# Tuning a Helical Minibinder Against SixA

Our starting design is a 65-residue helical minibinder, modelled against the phosphohistidine phosphatase SixA. All structures and effects on binding described here come from computer prediction, and none from laboratory measurement.

Target sequence: MNLYLMRHANAGVPRESAKLDAKRGLIAEGKEQCMVMGRILGALKVQPDVIVASPLKRALQTAQFVGNELGYEGKVEVSTALDLNATYADFQKLLDKYADRQDVLIVGHNPNLFQFLGRLITGNGGAGVRMRKASVARIDMEKHPPLLQWLIDPRMARWIYASVAKSSRSKTSRK

Starting binder sequence: MSEYEKLSKEDLIKKGKEFLEELEKAGDKERTEKFSTLNNSYMNGHLPANLFILYFVAQMKQVFG

The two are predicted to dock like this:
């Protein structure tokens, strides 16, 4: 199984209550992050068999926008194993549920995602891996321990995307 | 582009360091910072080679034409 771990994109300032905060959606910058990262993932030929998101609106929206950019035709599945209070044991049960799938995209939250990633790739926890909002990590779950194949943050994705777009335009403006 | 795709990781890292030195000599602070960040991410195994090469080639075209 190739596991893609994604932190939800930018959703702005936290709300004053947990109920209102659970309904906080992506801001314009967060939607742009999803488009740019979706284009980068497309260039890497990422095609999830299943996309699973936290029930929180910002995670679900991230999964839906990225899924759309990748041409994902399935329903985005929801799991409380990706919620703010989920444990590593909950996360492992989620992975076991999808163990027969080839490509799984999961959208969740920090600090859980970077802690889960660290525990996956070290076997004991703590790898010093940062996950900015909209970052995506690819993990090869066929390795023992699981192997971090790549980690792309939204700054790198934007710089690569902009650099390629600029190069295309300057091709027509060269003298 | 096909030229860089044939390089070993070690040789691609060497090419990246050489280009970074040229950027530093030119005084292009913004390009130097961005390239250094992506070069380090490639060296640390976080950025895949095909994306790094794509970025690298685009940057050379912008600097050297």
């Amino acid at each position: 199984m190739n596991l893609y771990l994604m932190r939800h994109a930018n959703a702005g300032v936290p709300r004053e209550s947990a109920k209102l905060d659970a309904k906080r959606g992506l801001i314009a910058e967060g939607k742009e992050q999803c488009m740019v990262m979706g284009r980068i993932l497309g260039a890497l030929k990422v095609q999830p068999d299943v996309i699973v998101a936290s029930p929180l609106k910002r995670a679900l929206q991230t999964a839906q926008f990225v899924g759309n950019e990748l041409g994902y035709e399935g329903k985005v599945e929801v799991s409380t194993a990706l919620d703010l209070n989920a444990t590593y044991a909950d996360f492992q049960k989620l992975l076991d549920k999808y163990a027969d799938r080839q490509d799984v995209l999961i959208v969740g939250h920090n600090p859980n995602l970077f802690q889960f990633l660290g525990r996956l790739i070290t076997g004991n926890g703590g790898a010093g891996v940062r996950m900015r909002k909209a970052s995506v990590a690819r993990i090869d779950m066929e390795k023992h321990p699981p192997l971090l194949q790549w980690l792309i943050d939204p700054r790198m994705a934007r710089w690569i995307y902009a650099s390629v777009a600029k190069s295309s335009r300057s091709k027509t403006s060269r003298k | 582009m096909s030229e860089y795709e044939k390089l070993s990781k070690e040789d691609l890292i060497k090419k990246g360091k050489e280009f970074l030195e040229e950027l530093e000599k030119a005084g292009d602070k913004e390009r130097t910072e961005k390239f250094s960040t992506l070069n380090n991410s490639y060296m640390n195994g976080h950025l895949p080679a095909n994306l790094f090469i794509l970025y690298f080639v685009a940057q050379m075209k912008q600097v050297f034409g």

The binder uses two helices and the loop between them. From helix 2, Lys34, Thr37, Leu38 and Ser41 cover a helical patch of the target made of Met156, Trp159 and Ile160. In the loop, His46 forms a backbone-to-backbone hydrogen bond with the target's Leu151, while Pro48 nestles against its Leu44, Trp150 and Ile152. Helix 3 extends the hydrophobic contact with Leu51 and Tyr55, then meets the target's Ser163 with Ala58, Gln59 and Gln62.

Each trial mutates the binder and is compared with the reference, the best design up to that point.

## Trial 1: H46I

What happens when the loop's histidine becomes isoleucine?

Result: Predicted binding is much weaker. His46 lies against the target's Leu151 and hydrogen-bonds to its backbone, whereas the variant cannot be placed on the target with confidence. Isoleucine has the same backbone groups and should suit a leucine neighbour, so the contacts do not explain the loss.

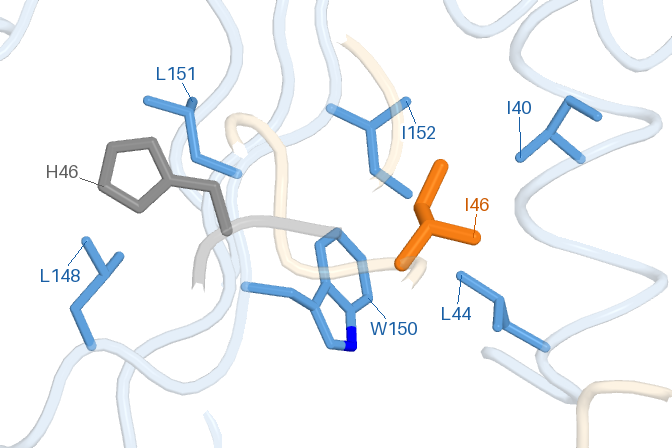
H46I overlaid on the reference pose near the target's Trp150, Leu151 and Ile152, with the old side chain gray, the new one orange and target residues blue. The close-ups each come from a single predicted structure, whose polar contacts are dashed; some don't hold up in repeat predictions, and the text doesn't count them.

## Trial 2: L47Q+L54F

How does the design take a glutamine in the loop and a phenylalanine in helix 3?

Result: Predicted affinity decreases sharply. Leu47 only grazes the target's Leu151 and Ile160, and Leu54 its Val164, yet replacing them leaves no reliable binding pose. These leucines may help shape the binder itself, though their effects cannot be separated here.

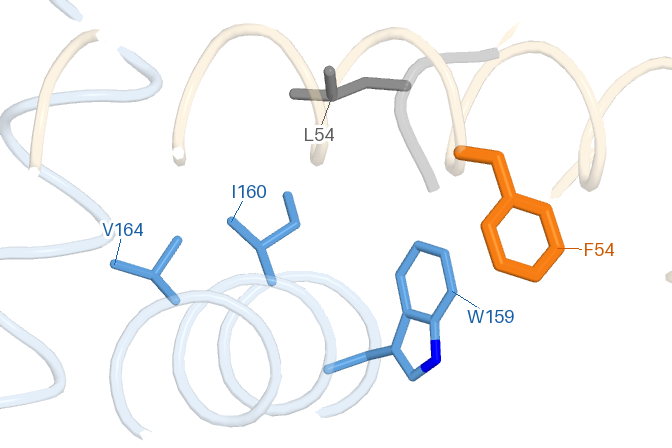
L54F with the target's Trp159, Ile160 and Val164.

## Trial 3: N50Q

Does lengthening an amide side chain in helix 3 matter?

Result: The modelled interaction gets much weaker. Asn50 makes only glancing contact with the target's Leu44. Glutamine adds a single methylene group, yet the complex becomes uncertain, and nothing in the contacts says why.

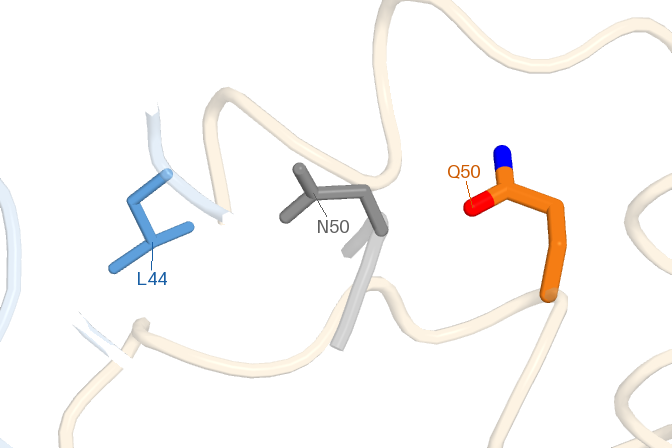
N50Q overlaid on the reference pose beside the target's Leu44.

## Trial 4: S41Y

What does tyrosine do in place of a serine in helix 2?

Result: Predicted binding is far weaker. Ser41 rests on the target's Met156. An aromatic ring can pair well with methionine, but this variant has no dependable placement. The extra bulk may be awkward so close to the loop.

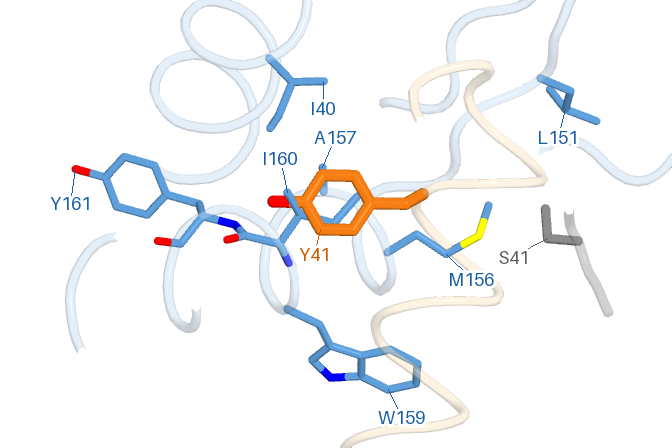
S41Y overlaid on the reference pose near the target's Leu151, Met156 and Ile160.

## Trial 5: A58T+Q59A

What if one residue in helix 3 grows while its neighbour shrinks?

Result: Predicted affinity decreases greatly. Ala58 sits against the target's Ser163, and Gln59 hydrogen-bonds to that serine. Alanine's side chain cannot make this bond, and branched threonine is less comfortable in a helix than alanine. Either could be why the pose becomes uncertain.

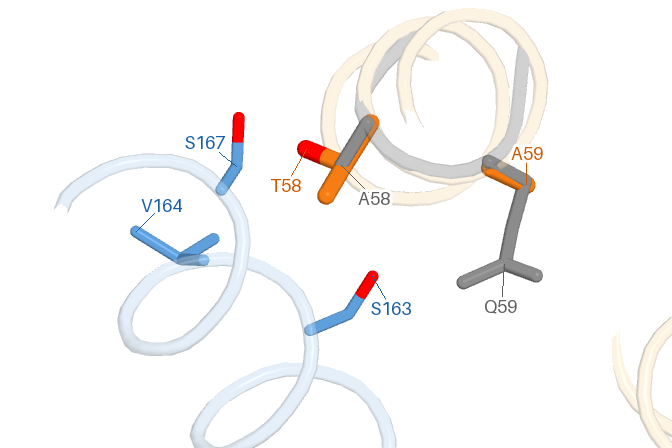
A58T+Q59A overlaid on the reference pose with the target's Ser163, Val164 and Ser167.

## Trial 6: P48L+A58L

How do leucines fare at these loop and helix 3 positions?

Result: The modelled interaction gets far weaker, with no trustworthy pose. Pro48 fits against the target's Leu44, Trp150 and Ile152, and leucine keeps its hydrophobicity but gives up its rigid ring. Leucine may also be too large for the spot where Ala58 meets the target's Ser163. The pair does not reveal which matters more.

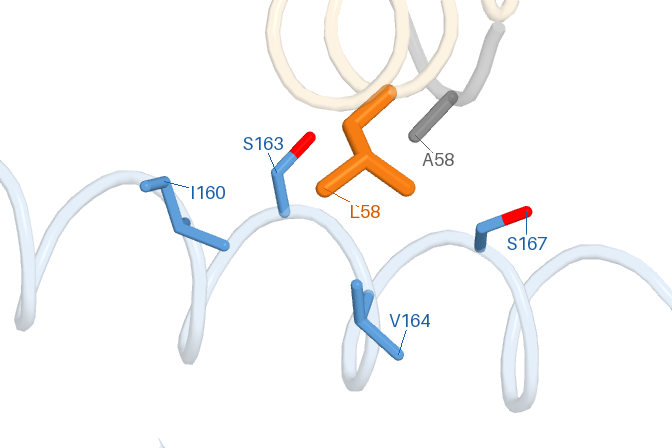
A58L overlaid on the reference pose near the target's Ile160, Ser163 and Val164.

## Trial 7: P48R+Q62N

What about arginine in the loop together with a shorter amide in helix 3?

Result: Predicted binding is much weaker, and the binder's position is unresolved. Arginine brings a charge to the hydrophobic patch that Pro48 occupies. Asparagine may not reach the target's Ser163, to which Gln62 hydrogen-bonds. Both are plausible costs.

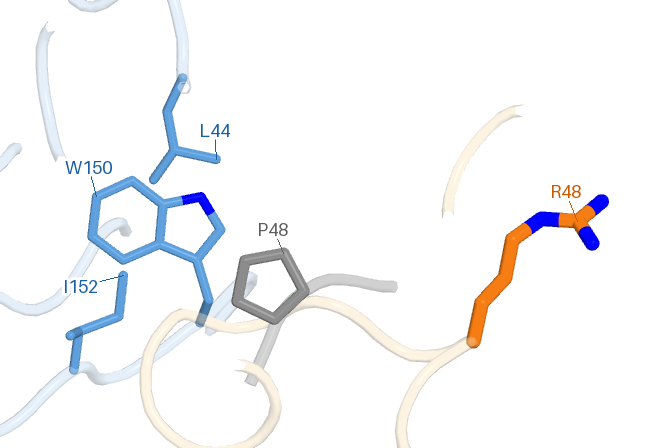
P48R overlaid on the reference pose with the target's Leu44, Trp150 and Ile152.

## Trial 8: Q62E

What changes when this glutamine becomes an acid of similar shape?

Result: Predicted affinity decreases steeply. The hydrogen bond from Gln62 to the target's Ser163 gives way to an uncertain complex, even though the target's nearby Lys166 might welcome a negative charge. Glutamate can accept hydrogen bonds but normally cannot donate them, so the amide's donor group may be important.

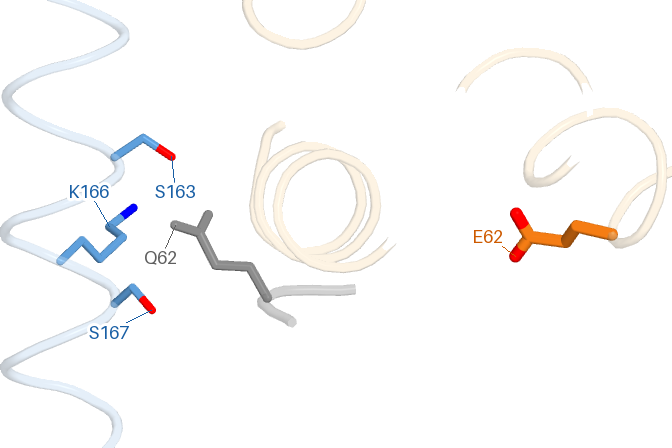
Q62E overlaid on the reference pose beside the target's Ser163, Lys166 and Ser167.

## Trial 9: P48V

How does valine compare with the loop's proline?

Result: Predicted binding is far weaker, with no settled pose. Valine is similar in size and nonpolar enough for the target's Leu44, Trp150 and Ile152. This mutation stands alone, so it suggests that proline supplies something more, probably a backbone restraint that holds the loop in shape.

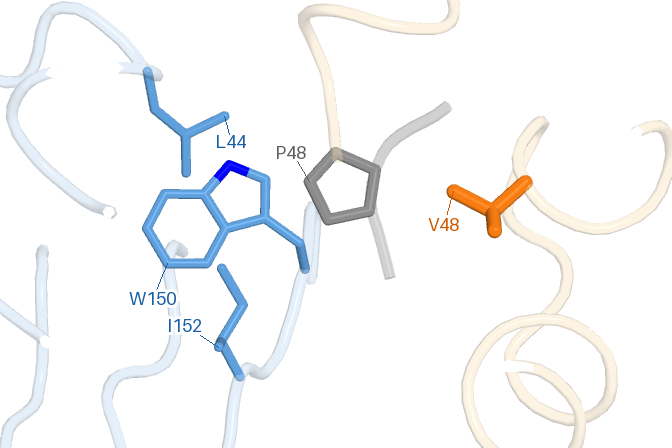
P48V overlaid on the reference pose with the target's Leu44, Trp150 and Ile152.

## Trial 10: L47Y

What happens with an aromatic residue just before the proline?

Result: The modelled interaction gets much weaker. Leu47 only brushes the target's Leu151 and Ile160, but with tyrosine the binder has no credible placement. As in trial 2, leucine's particular shape may be supporting the loop.

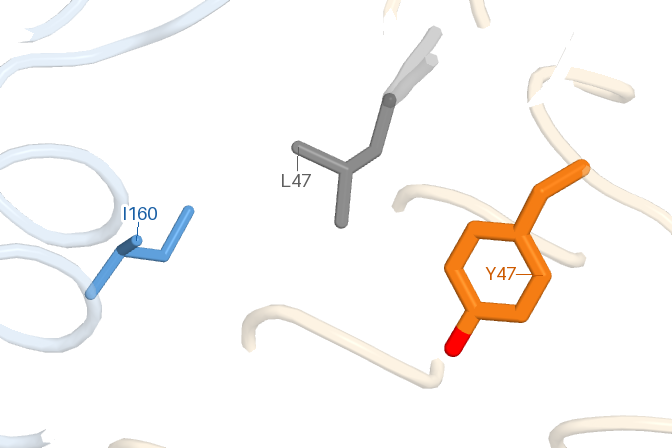
L47Y overlaid on the reference pose near the target's Ile160.

## Trial 11: S41Y+H46M

How does tyrosine at 41 behave alongside methionine at 46?

Result: Predicted affinity decreases. Tyr41 touches the target's Met156, as serine does in the reference. Met46 stays against the target's Leu151, but the backbone hydrogen bond disappears, which may account for the decline. The loss is smaller than with S41Y alone, so tyrosine can be accommodated in some settings.

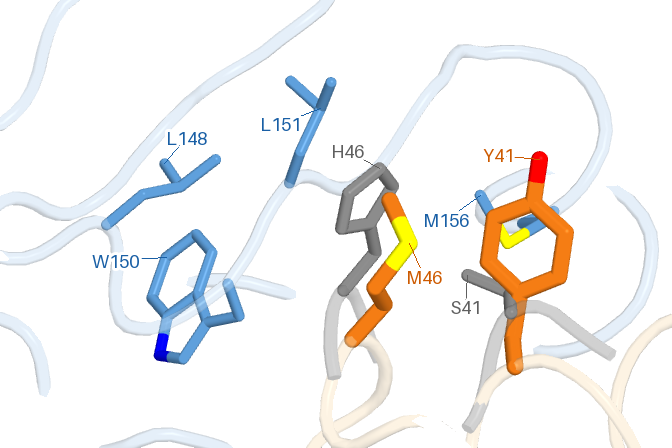
S41Y+H46M with the target's Trp150, Leu151 and Met156.

## Trial 12: K34R

Does it matter which positive residue sits here in helix 2?

Result: Predicted binding is much weaker. Lys34 lies against the target's Trp159, an arrangement that suits lysine's long carbon chain. Arginine often pairs well with tryptophan too, so the contacts offer no clear reason why the pose becomes unreliable.

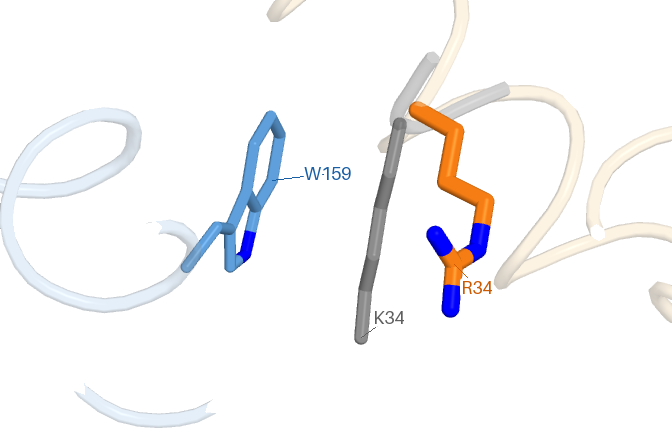
K34R overlaid on the reference pose beside the target's Trp159.

## Trial 13: Y55K

What does lysine do in place of a tyrosine in helix 3?

Result: Predicted affinity decreases heavily. Tyr55 spreads across the target's Trp159, Ile160 and Ser163, and the variant finds no convincing pose. A thin, charged side chain is probably a poor substitute for a broad ring on this largely hydrophobic surface.

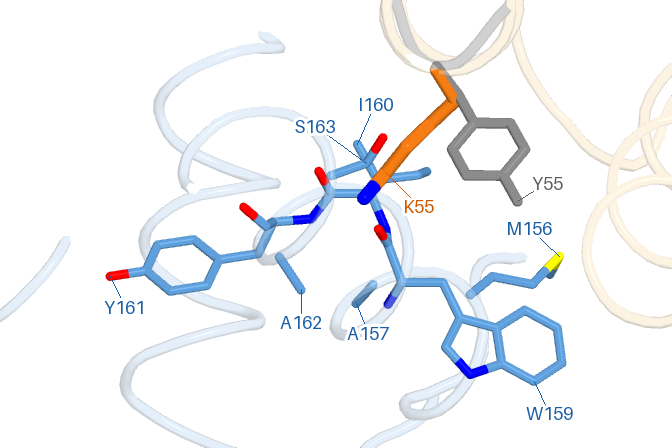
Y55K overlaid on the reference pose near the target's Trp159, Ile160 and Ser163.

## Trial 14: L47V+Q62E

What if a smaller loop residue accompanies the glutamate at 62?

Result: The modelled interaction gets far weaker, and the complex is again uncertain. Valine shortens the side chain that skims the target's Leu151 and Ile160, while glutamate replaces the amide bonded to its Ser163. Q62E alone has a similarly large effect, so this says little about valine except that it offers no rescue.

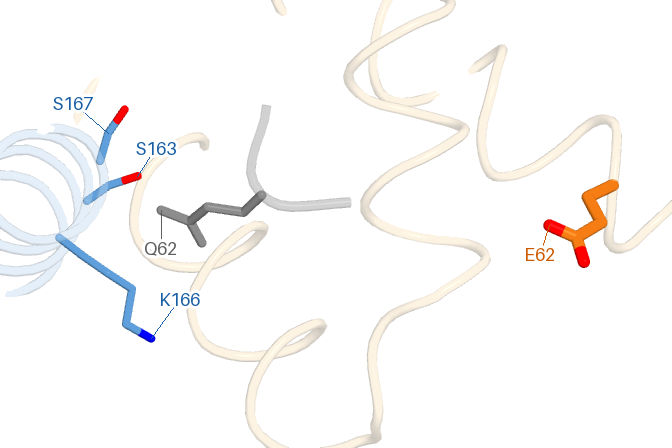
Q62E overlaid on the reference pose with the target's Ser163, Lys166 and Ser167.

## Trial 15: N39L+H46I

How does isoleucine at 46 behave alongside a leucine in helix 2?

Result: Predicted binding is stronger, and this design becomes the reference. Ile46 keeps the backbone hydrogen bond to the target's Leu151, although the close packing with that residue drops away. Elsewhere, the binder's Leu51 gains contact with the target's Ile152, and Gln62 with the target's Lys166.

Neither Asn39 nor Leu39 touches the target consistently, yet N39L is all that separates this design from trial 1. Leucine favors helices more than asparagine does, so it may steady helix 2 and the loop that follows. N39L is not tested alone, which leaves open whether it needs H46I.

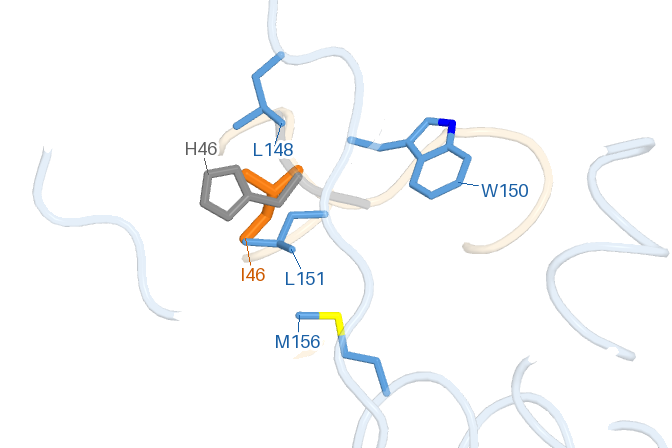
H46I with the target's Trp150, Leu151 and Met156.

## Trial 16: L38F+N50Y

What do aromatic rings in helices 2 and 3 do to the new reference?

Result: Predicted affinity decreases. Phe38 keeps leucine's contacts with the target's Met156 and Trp159 and adds its Ile160. Tyr50 leans on the target's Ala43, where Asn50 only grazes Ala43 and Leu44. The binder's Leu47 also reaches the target's Met156. These added contacts do not explain the decline, and neither mutation can be singled out. The reference remains N39L+H46I.

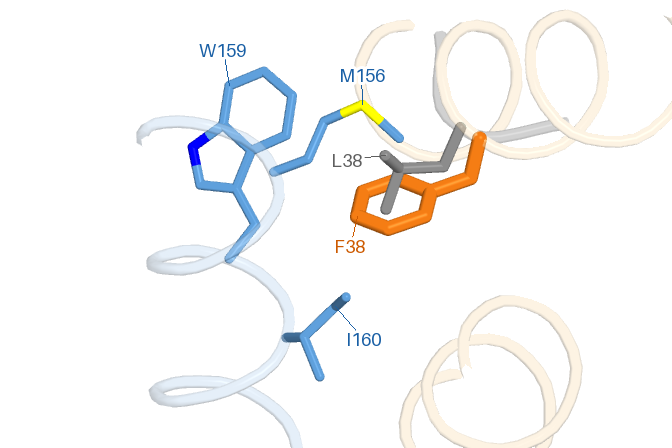
L38F with the target's Met156, Trp159 and Ile160.

## Trial 17: N50Q

What does glutamine at 50 do with Leu39 and Ile46 in place?

Result: The modelled interaction gets stronger, and the mutation is kept. Where Asn50 just skims the target's Ala43 and Leu44, Gln50 settles against Leu44, probably thanks to its extra methylene. The same mutation greatly weakens predicted binding in trial 3, so its value depends on the surrounding sequence. The earlier mutations may position helix 3 to use the added reach.

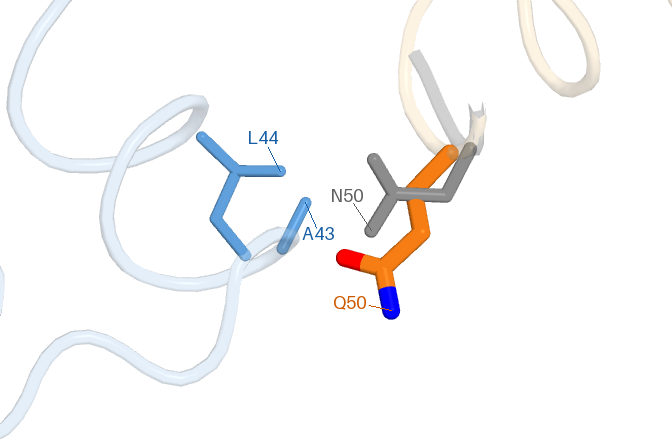
N50Q with the target's Ala43 and Leu44.

## The best design

The best design carries N39L+H46I+N50Q. Its predicted binding is stronger than the starting design's, and its interface is modelled with confidence.

Final binder sequence: MSEYEKLSKEDLIKKGKEFLEELEKAGDKERTEKFSTLLNSYMNGILPAQLFILYFVAQMKQVFG

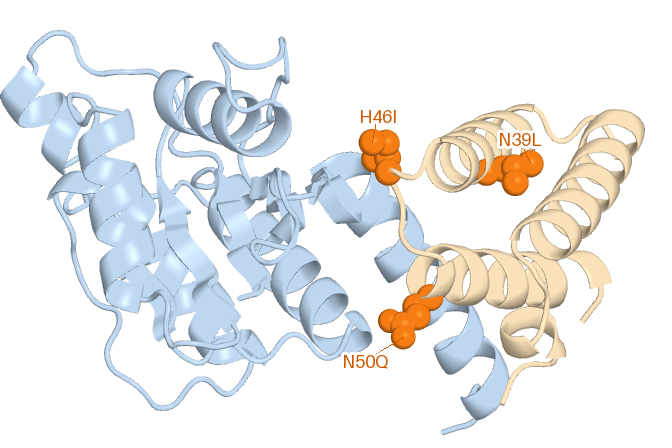
The whole final complex, with the target pale blue, the binder pale orange and side chains that differ from the start as orange spheres.

In this complex, Ile46 both rests against the target's Leu151 and bonds to its backbone. Leu51 touches the target's Ile40, Leu44, Ile152 and Ile160. Ala58 adds a backbone hydrogen bond to the target's Ser167, and Gln62 bonds to both the side chain and backbone of its Ser163. Possible repulsions remain, with the binder's Arg31 near the target's Lys166 and the binder's Lys61 near the target's Lys171.

## What SixA wants from a binder

The predictions favor close-fitting, mostly nonpolar cover for two target patches. Around Leu44, Trp150 and Ile152, that means rigid Pro48 and hydrophobic Leu51 on the binder, with Gln50 reaching Leu44. Over Met156, Trp159 and Ile160, it means the ring of Tyr55, aliphatic Leu38 and the long chain of Lys34, flanked by small Thr37 and Ser41.

Hydrogen bonds complete the interface. The favored designs pair the backbone of binder position 46 with the target's Leu151, and meet its Ser163 with small Ala58 and the neutral amides of Gln59 and Gln62.

The predictions argue against replacing Pro48 or Leu47, putting lysine at 55, glutamate at 62 or arginine at 34, and adding aromatic bulk just to gain contacts. Many of those losses come with uncertain poses, so their causes are tentative. Context matters too: Ile46 is favored only with Leu39, which has no steady contact with the target, and Gln50 only once both are present.